Antibody Fv design against a CDGSH iron-sulfur domain-containing protein from Planctomycetota

Target (residues unprefixed): MSEEKLTIRMREHGPLVLPAKFIIVDHLGNPFPLPVGKENVALCRCGASKAKPFCDGSHKACGFQASETAPAPPAAPPIS

Starting Fv (heavy H: and light L:, each numbered sequentially): VH: EVQLVQSGGGLVQPGRSLRLSCTASGFIFSFFSMSWVRQAPGKGLEWVGFISSKLYDYTTEYAASVKGRFTISRDDSKSIAYLQMNSLKTEDTAVYYCTRREDDDDYWGQGTLVTVSS VL: DVVMTQSPLSLPVTPGEPASISCRSSQSLLYFFGFNYLDWYLQKPGQSPQLLIYLASSRSSGVPDRFSGSGSGTDFTLKISRVEAEDVGVYYCMQTTPGGPLTFGPGTKVDIK

Modelled complex:
């Protein structure tokens, strides 16, 4: 049976947004506590957050720019 | 551009039912929870409830003042959130807003007036 | 339920002058890593509410820097460094703590005198 993949979303000019179904650990392996009852967590992309790894809105103050979109999927090969 | 366009309000008598709709565009609707907030005439804002995203199995929560009478639902194929209001009371008279909020991404519908009067 | 209060409930202001609004919650809104789950909204006359400040001190997109939020735990303040005519309306604080119903404060009406 295939497992349904979880989605990580980029917010334009902002954080990565993850479902609150992950265990997030620091570089020593210690888990960060996550808020109970929130669906999603936001991780810093800009590097300016005062609450790393979590987004605190600093991306707006530092003018972070990221609007990349996914490339189109490759064309399927012809059916033989 | 994100838009939330509301419909379905009006004047109804106490004890009757009404369904409000909130049609979303400009984002992938199934990824987001949706909330309803109301504002009685001349009064402040009151949270009504929410419905979670598809990932969280569309669970709902309600304010105590409406629990058991109101039902929040959604149709992700049409990008519509619904507020079914049963057993309406005069104190349910308000402008009703649908909202989508994620961090600082805050979007509100234009509001729909519901008047419950004999 | 968390009870939210605001002071003052009515605030007449002179354009160009500062304004300050207090919000108090019946229980702490401070959670891990110093996040305070307290938002500020402005509802201008005839409009839907708009988010000004989230997480107590972070300005929402497009909000001028004359707006600032501060405070922690149970006591929070919204300041407008120089009030402009477009700032009139009703300001609400709202708690967004995980696992519970959301609660708005009663609102502070800011008006030009």
């Amino acid at each position: 049976m295939s497992e349904e993949k979880l989605t990580i979303r980029m917010r334009e000019h902002g954080p990565l947004v993850l479902p609150a179904k992950f265990i997030i650990v620091d570089h020593l392996g210690n888990p960060f506590p996550l808020p109970v009852g929130k669906e999603n967590v936001a991780l810093c992309r800009c590097g300016a957050s005062k609450a790393k790894p979590f987004c605190d809105g600093s991306h707006k103050a530092c003018g972070f720019q990221a609007s990349e979109t996914a490339p189109a999927p490759p064309a399927a090969p012809p059916i033989s | 551009e994100v838009q939330l366009v509301q419909s379905g309000g009006g004047l109804v008598q106490p004890g009757r039912s009404l369904r409000l709709s909130c049609t979303a565009s400009g984002f992938i609707f199934s990824f987001f929870s949706m909330s309803w907030v109301r504002q009685a005439p001349g009064k402040g804002l009151e949270w009504v409830g929410f419905i979670s995203s598809k990932l969280y199995d569309y669970t709902t929560e309600y304010a105590a003042s409406v629990k058991g009478r109101f039902t929040i639902s959604r149709d992700d194929s049409k990008s519509i959130a619904y507020l079914q209001m049963n057993s309406l009371k005069t104190e349910d008279t308000a402008v009703y807003y649908c909202t989508r909020r994620e961090d600082d991404d805050d979007y509100w519908g234009q509001g729909t007036l519901v008047t419950v009067s004999s | 339920d968390v009870v939210m209060t605001q002071s003052p409930l009515s605030l007449p202001v002179t354009p160009g002058e500062p304004a300050s609004i207090s919000c108090r919650s019946s229980q702490s809104l401070l959670y891990f890593f110093g996040f305070n789950y307290l938002d500020w909204y402005l509802q201008k006359p005839g409009q839907s509410p708009q988010l000004l400040i989230y997480l107590a001190s972070s300005r929402s997109s497009g909000v001028p820097d004359r707006f600032s939020g501060s405070g922690s735990g149970t006591d929070f303040t919204l300041k407008i460094s120089r009030v402009e005519a477009e700032d009139v309306g009703v300001y609400y604080c709202m708690q967004t703590t995980p696992g519970g119903p959301l609660t708005f404060g009663p609102g502070t009406k800011v008006d030009i005198k």

All structures and binding effects here are model predictions, and experiments might show otherwise.

1. H:F32D/H:D105N/L:F33I is predicted to be neutral. In CDR-H1, H:D32 turns a nonpolar contact with R9 into a salt bridge, but in CDR-H3, H:N105 gives up its bridge to R11. H:E102 switches from R9 to R11, which H:D103 releases. In CDR-L1, L:I33 keeps the contact with target F54 and trades target F32 for P33. Gains and losses may cancel, and the starting design remains the incumbent.

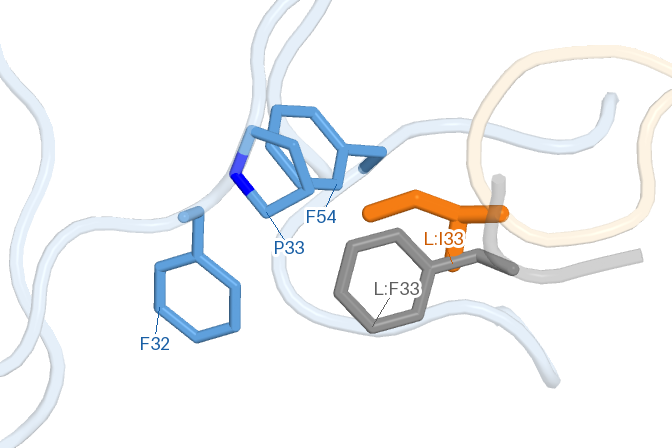
L:F33I near target F32, P33 and F54, with the old side chain gray, the new one orange and target residues blue. Dashes in these pictures mark polar contacts in a single prediction; the text goes by what most predictions agree on, which may be fewer bonds.

2. H:S52T/L:F32R/L:F35Y ranks worse and is dropped. In the incumbent, H:S52 in CDR-H2 grazes E39, L:F32 covers P33, L34 and P35, and L:F35 lies against A51, F54 and D56. Arginine may suit that nonpolar stretch poorly, but the variant cannot be placed reliably on the target, so its contacts offer no explanation.

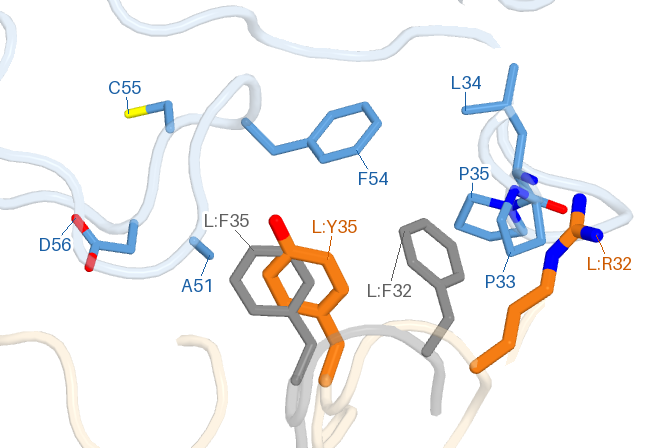
L:F35Y and L:F32R, laid onto the incumbent's pose, near target P33, L34, P35, A51, F54 and D56.

3. L:F32V/L:G99D leaves predicted binding about the same and is not kept. Valine still reaches P33 and P35 but loses L34. In CDR-L3, glycine only brushed V36 and G37, and aspartate finds no lasting partner.

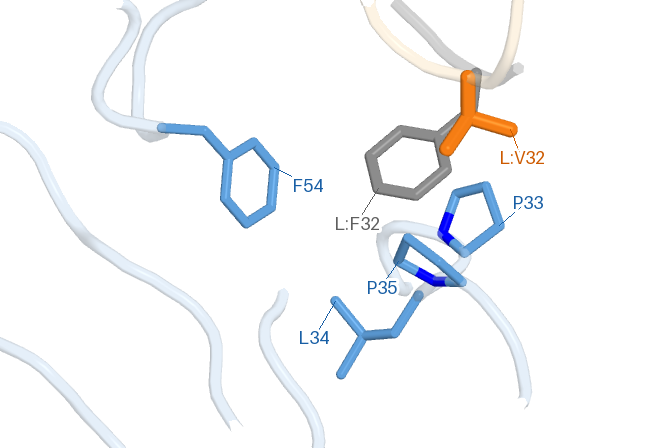
L:F32V beside target P33, L34, P35 and F54.

4. L:F32V alone is also predicted to be neutral. Valine retains only a faint contact with P33, while neighboring L:Y31 settles against P35, possibly making up for the lost ring. The incumbent stays.

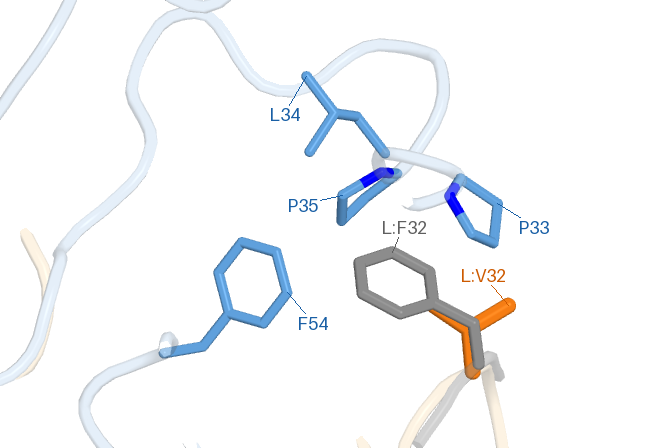
L:F32V with target P33, L34, P35 and F54.

5. H:D104E/L:F33N/L:G99D is a better predicted binder and becomes the incumbent. H:D104 formed salt bridges with R11 and K60. The longer glutamate keeps the R11 bridge, rests against both residues and hydrogen-bonds to H59, while H:E102 gains a bridge to R11. L:N33 gives up target F32 and F54 and only skims P35, L:D99 again has no stable partner, and H:S53 loses a hydrogen bond to E39. Better reach into the basic patch is a plausible cause, though H:D104E is not tested alone.

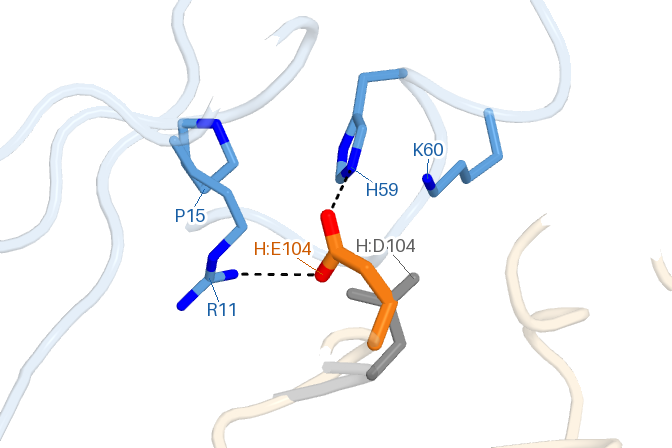
H:D104E among target R11, P15, H59 and K60.

6. L:P98T is predicted to be beneficial and is carried forward. This CDR-L3 proline touched P35, G37 and K38, whereas threonine touches only G37. However, L:D99 now makes a backbone-to-backbone hydrogen bond with G37 and lies against K38, and H:S53 regains its bond to E39. Removing proline's constraint may let the loop fit the target backbone more closely.

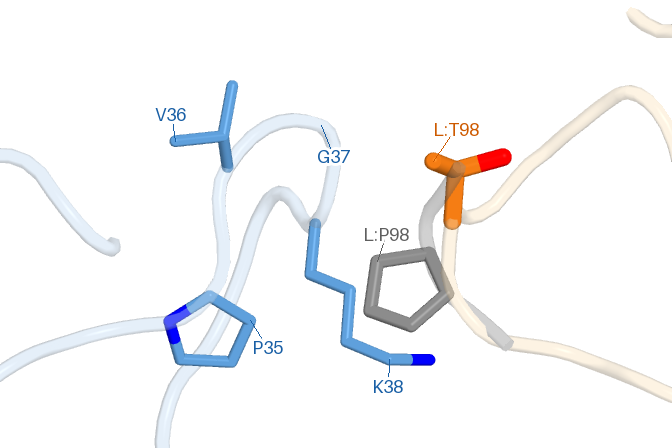
L:P98T beside target P35, V36, G37 and K38.

7. H:S52Q/L:S58Y is predicted to bind more weakly and is discarded. Glutamine presses against E39, which serine only grazed. In CDR-L2, tyrosine preserves the hydrogen bond to the D56 backbone and adds contact with D56 and G57. L:D99 gains a salt bridge to K38, while H:E104 loses some contact with R11. These mostly added contacts do not readily explain the decline.

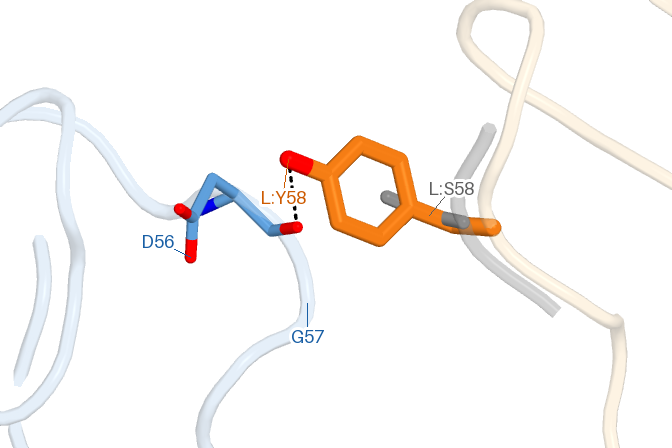
L:S58Y next to target D56 and G57.

8. For H:D103I/L:L55I/L:D99H the predicted effect is negative, and the incumbent stands. H:I103 exchanges a salt bridge with R11 for nonpolar contact with V41 and A42. L:I55 in CDR-L2 meets D56, where leucine had just brushed C55. L:H99 loses aspartate's hold on G37, K38 and E39, and H:E104 loses its bond to H59. The new packing probably fails to repay the lost polar contacts.

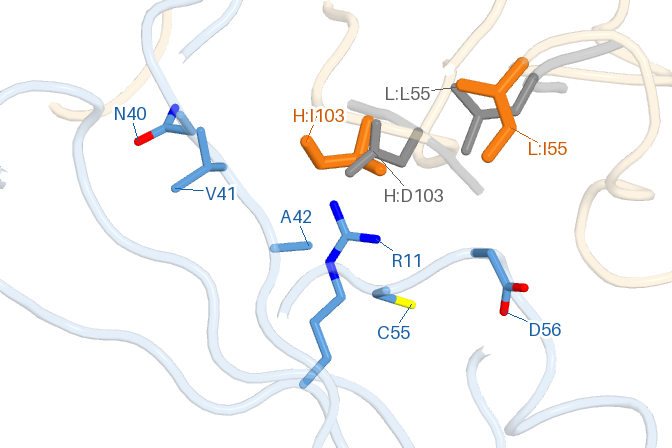
H:D103I and L:L55I with target R11, V41, A42, C55 and D56.

9. L:T97L ranks about level with the incumbent and is not adopted. Both side chains at this CDR-L3 position make only glancing contact with V36 and K38, so extra hydrophobic bulk seems to have little to work on.

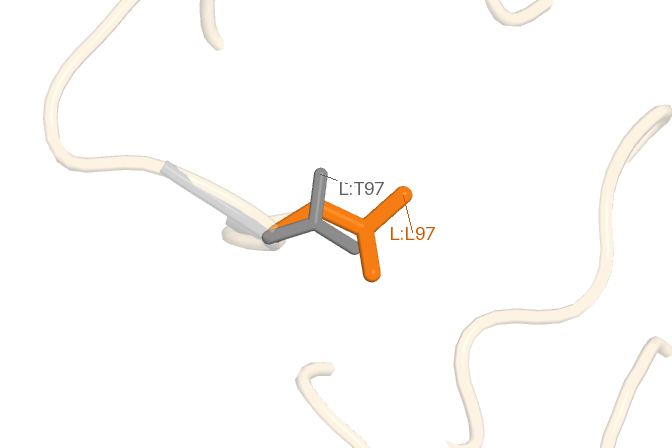
L:T97L, with no target residue close enough to be drawn.

10. H:D105E/L:Y37A/L:D99N is predicted to be neutral, so the incumbent stays. H:E105 preserves the salt bridge to R11. L:A37 in CDR-L1 loses tyrosine's contact with K38, while L:F32 shifts from P33 to P35, V41 and F54. L:N99 keeps the backbone bond to G37 and loses the K38 and E39 contacts, but also removes a negative charge near E39, which may offset the losses.

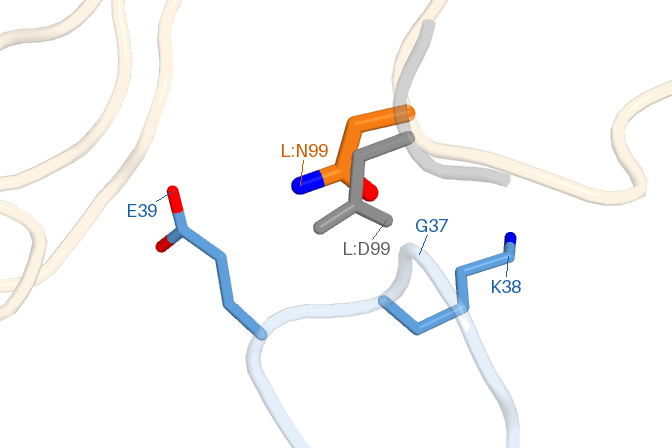
L:D99N beside target G37, K38 and E39.

11. H:L55N/L:Y54M ranks far worse and is dropped. H:L55 in CDR-H2 nestled against L6, P19 and K21, whereas asparagine offers only a backbone hydrogen bond to K21. Framework residue L:Y54 lightly touched G57, H59 and K60, and methionine grazes K60 alone. H:D105 also loses some contact with R11. Stripping the leucine from its largely nonpolar patch is the likelier cause, though the two substitutions are not separated.

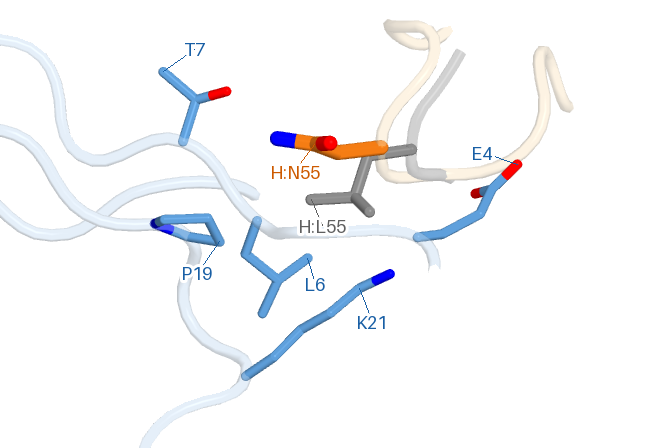
H:L55N near target L6, T7, P19 and K21.

12. L:F32V/L:F35L is predicted to bind more tightly and becomes the incumbent. L:V32 keeps the contact with P33, and L:L35 keeps A51 and D56 while releasing F54. L:N33 now meets F54, L:Y31 reaches P33 and L:Y54 reaches G57. Smaller side chains may let CDR-L1 and its neighbors sit closer. L:F32V was neutral earlier, but in a different background, so the gain cannot be assigned to L:F35L alone.

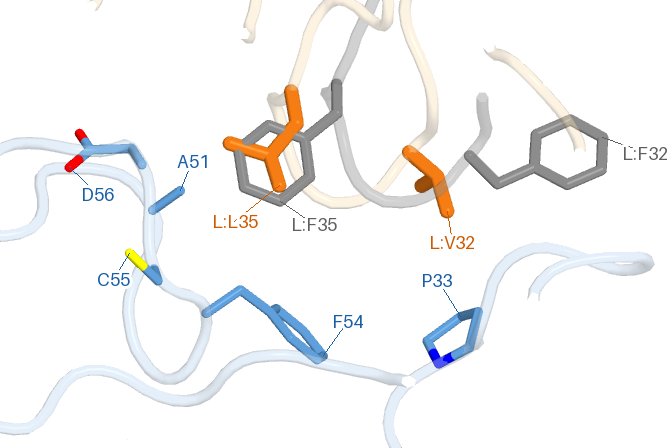
L:F35L and L:F32V with target P33, A51, F54, C55 and D56.

13. H:Y56S makes little predicted difference and is not kept. This CDR-H2 tyrosine hydrogen-bonded to the backbones of A20 and E39 and leaned on K21 and E39. Serine contacts and bonds to E39 only, but H:S33 adds a hydrogen bond to E39, which may compensate.

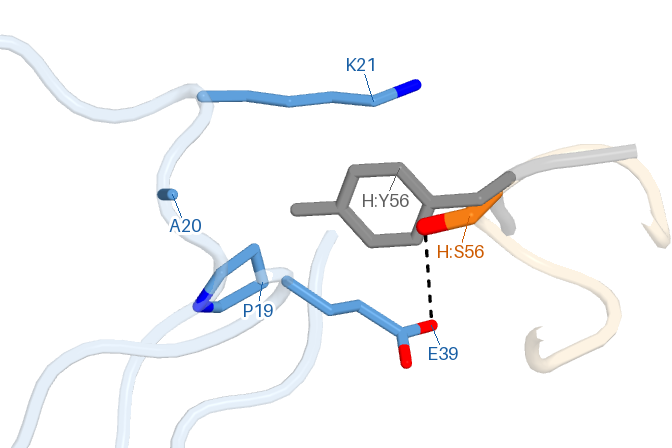
H:Y56S among target P19, A20, K21 and E39.

14. H:L55F/L:Y31S/L:D99E is a poorer predicted binder, and the incumbent remains. H:F55 keeps L6 and P19, adds T7 and meets K21 through a backbone hydrogen bond, but nearby H:S53 loses its bonds to E39. L:S31 gives up tyrosine's cover of P33, L34 and P35 and its bond to the L34 backbone. L:E99 adds a salt bridge to K38, apparently too little to balance these losses.

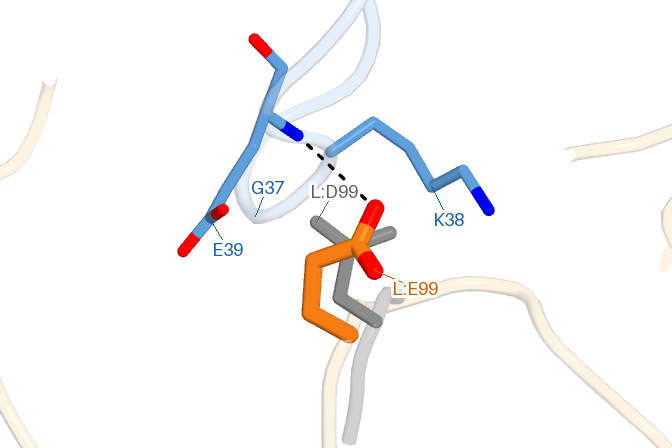
L:D99E beside target G37, K38 and E39.

15. L:Y31F is predicted to be neutral and is not adopted. Phenylalanine covers P33, L34 and P35 as tyrosine did, without the hydrogen bond to the L34 backbone. The hydroxyl therefore appears dispensable when the ring stays.

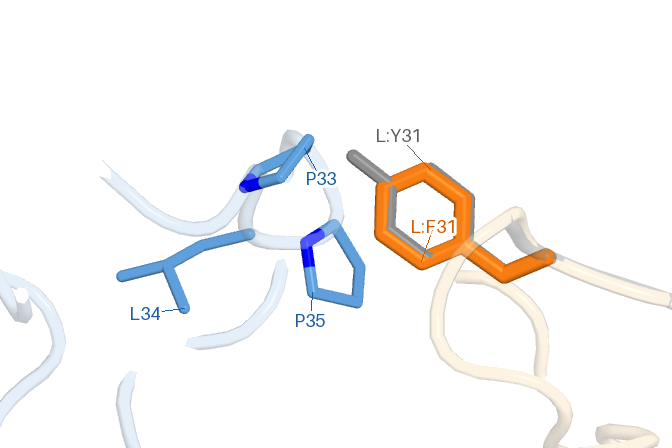
L:Y31F against target P33, L34 and P35.

16. H:L55I/H:D103S/L:Y37R is predicted to be strongly deleterious and is discarded. Isoleucine retains leucine's contacts with L6, P19 and K21, although H:S53 again loses its bonds to E39. H:S103 cannot form the salt bridge to R11, and H:E102 loses its own. L:R37 trades contact with P35 and K38 for a bridge to E39. The weakened hold on R11 and the rearrangement around E39 may both contribute.

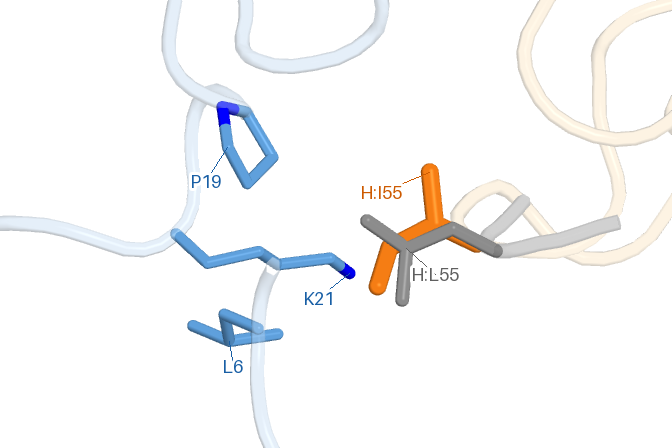
H:L55I with target L6, P19 and K21.

The best design is variant 12, which carries H:D104E/L:F32V/L:F33N/L:F35L/L:P98T/L:G99D. It ranks far better than the start, and its interface is predicted with confidence.

Final Fv: VH: EVQLVQSGGGLVQPGRSLRLSCTASGFIFSFFSMSWVRQAPGKGLEWVGFISSKLYDYTTEYAASVKGRFTISRDDSKSIAYLQMNSLKTEDTAVYYCTRREDEDDYWGQGTLVTVSS VL: DVVMTQSPLSLPVTPGEPASISCRSSQSLLYVNGLNYLDWYLQKPGQSPQLLIYLASSRSSGVPDRFSGSGSGTDFTLKISRVEAEDVGVYYCMQTTTDGPLTFGPGTKVDIK

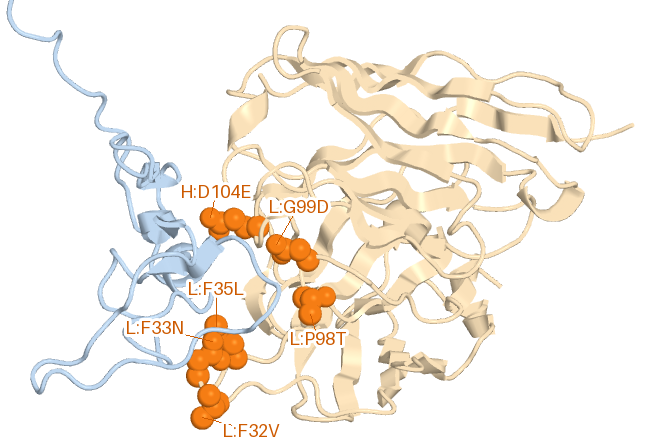
The final complex, with the target pale blue, the binder pale orange and side chains that differ from the start as orange spheres.

The predictions favor an acidic CDR-H3, from H:102 to H:105, facing target R9, R11 and K60, with glutamate at H:104 also reaching H59. They favor leucine at H:55 against L6, P19 and K21, beside H:S53 hydrogen-bonded to E39. Every variant that replaces H:L55 or H:D103 ranks worse, though always alongside other substitutions.

On the light chain, they favor an aromatic ring at L:31 over P33, L34 and P35, with smaller aliphatic residues at L:32 and L:35. Threonine is preferred to proline at L:98, apparently letting the L:99 backbone pair with G37. H:Y56S and L:T97L are tolerated without gain. The changes to avoid, on the evidence of combined variants, are polar residues at H:55, loss of charge at H:103, arginine at L:32 or L:37, and added bulk at H:52 and L:58.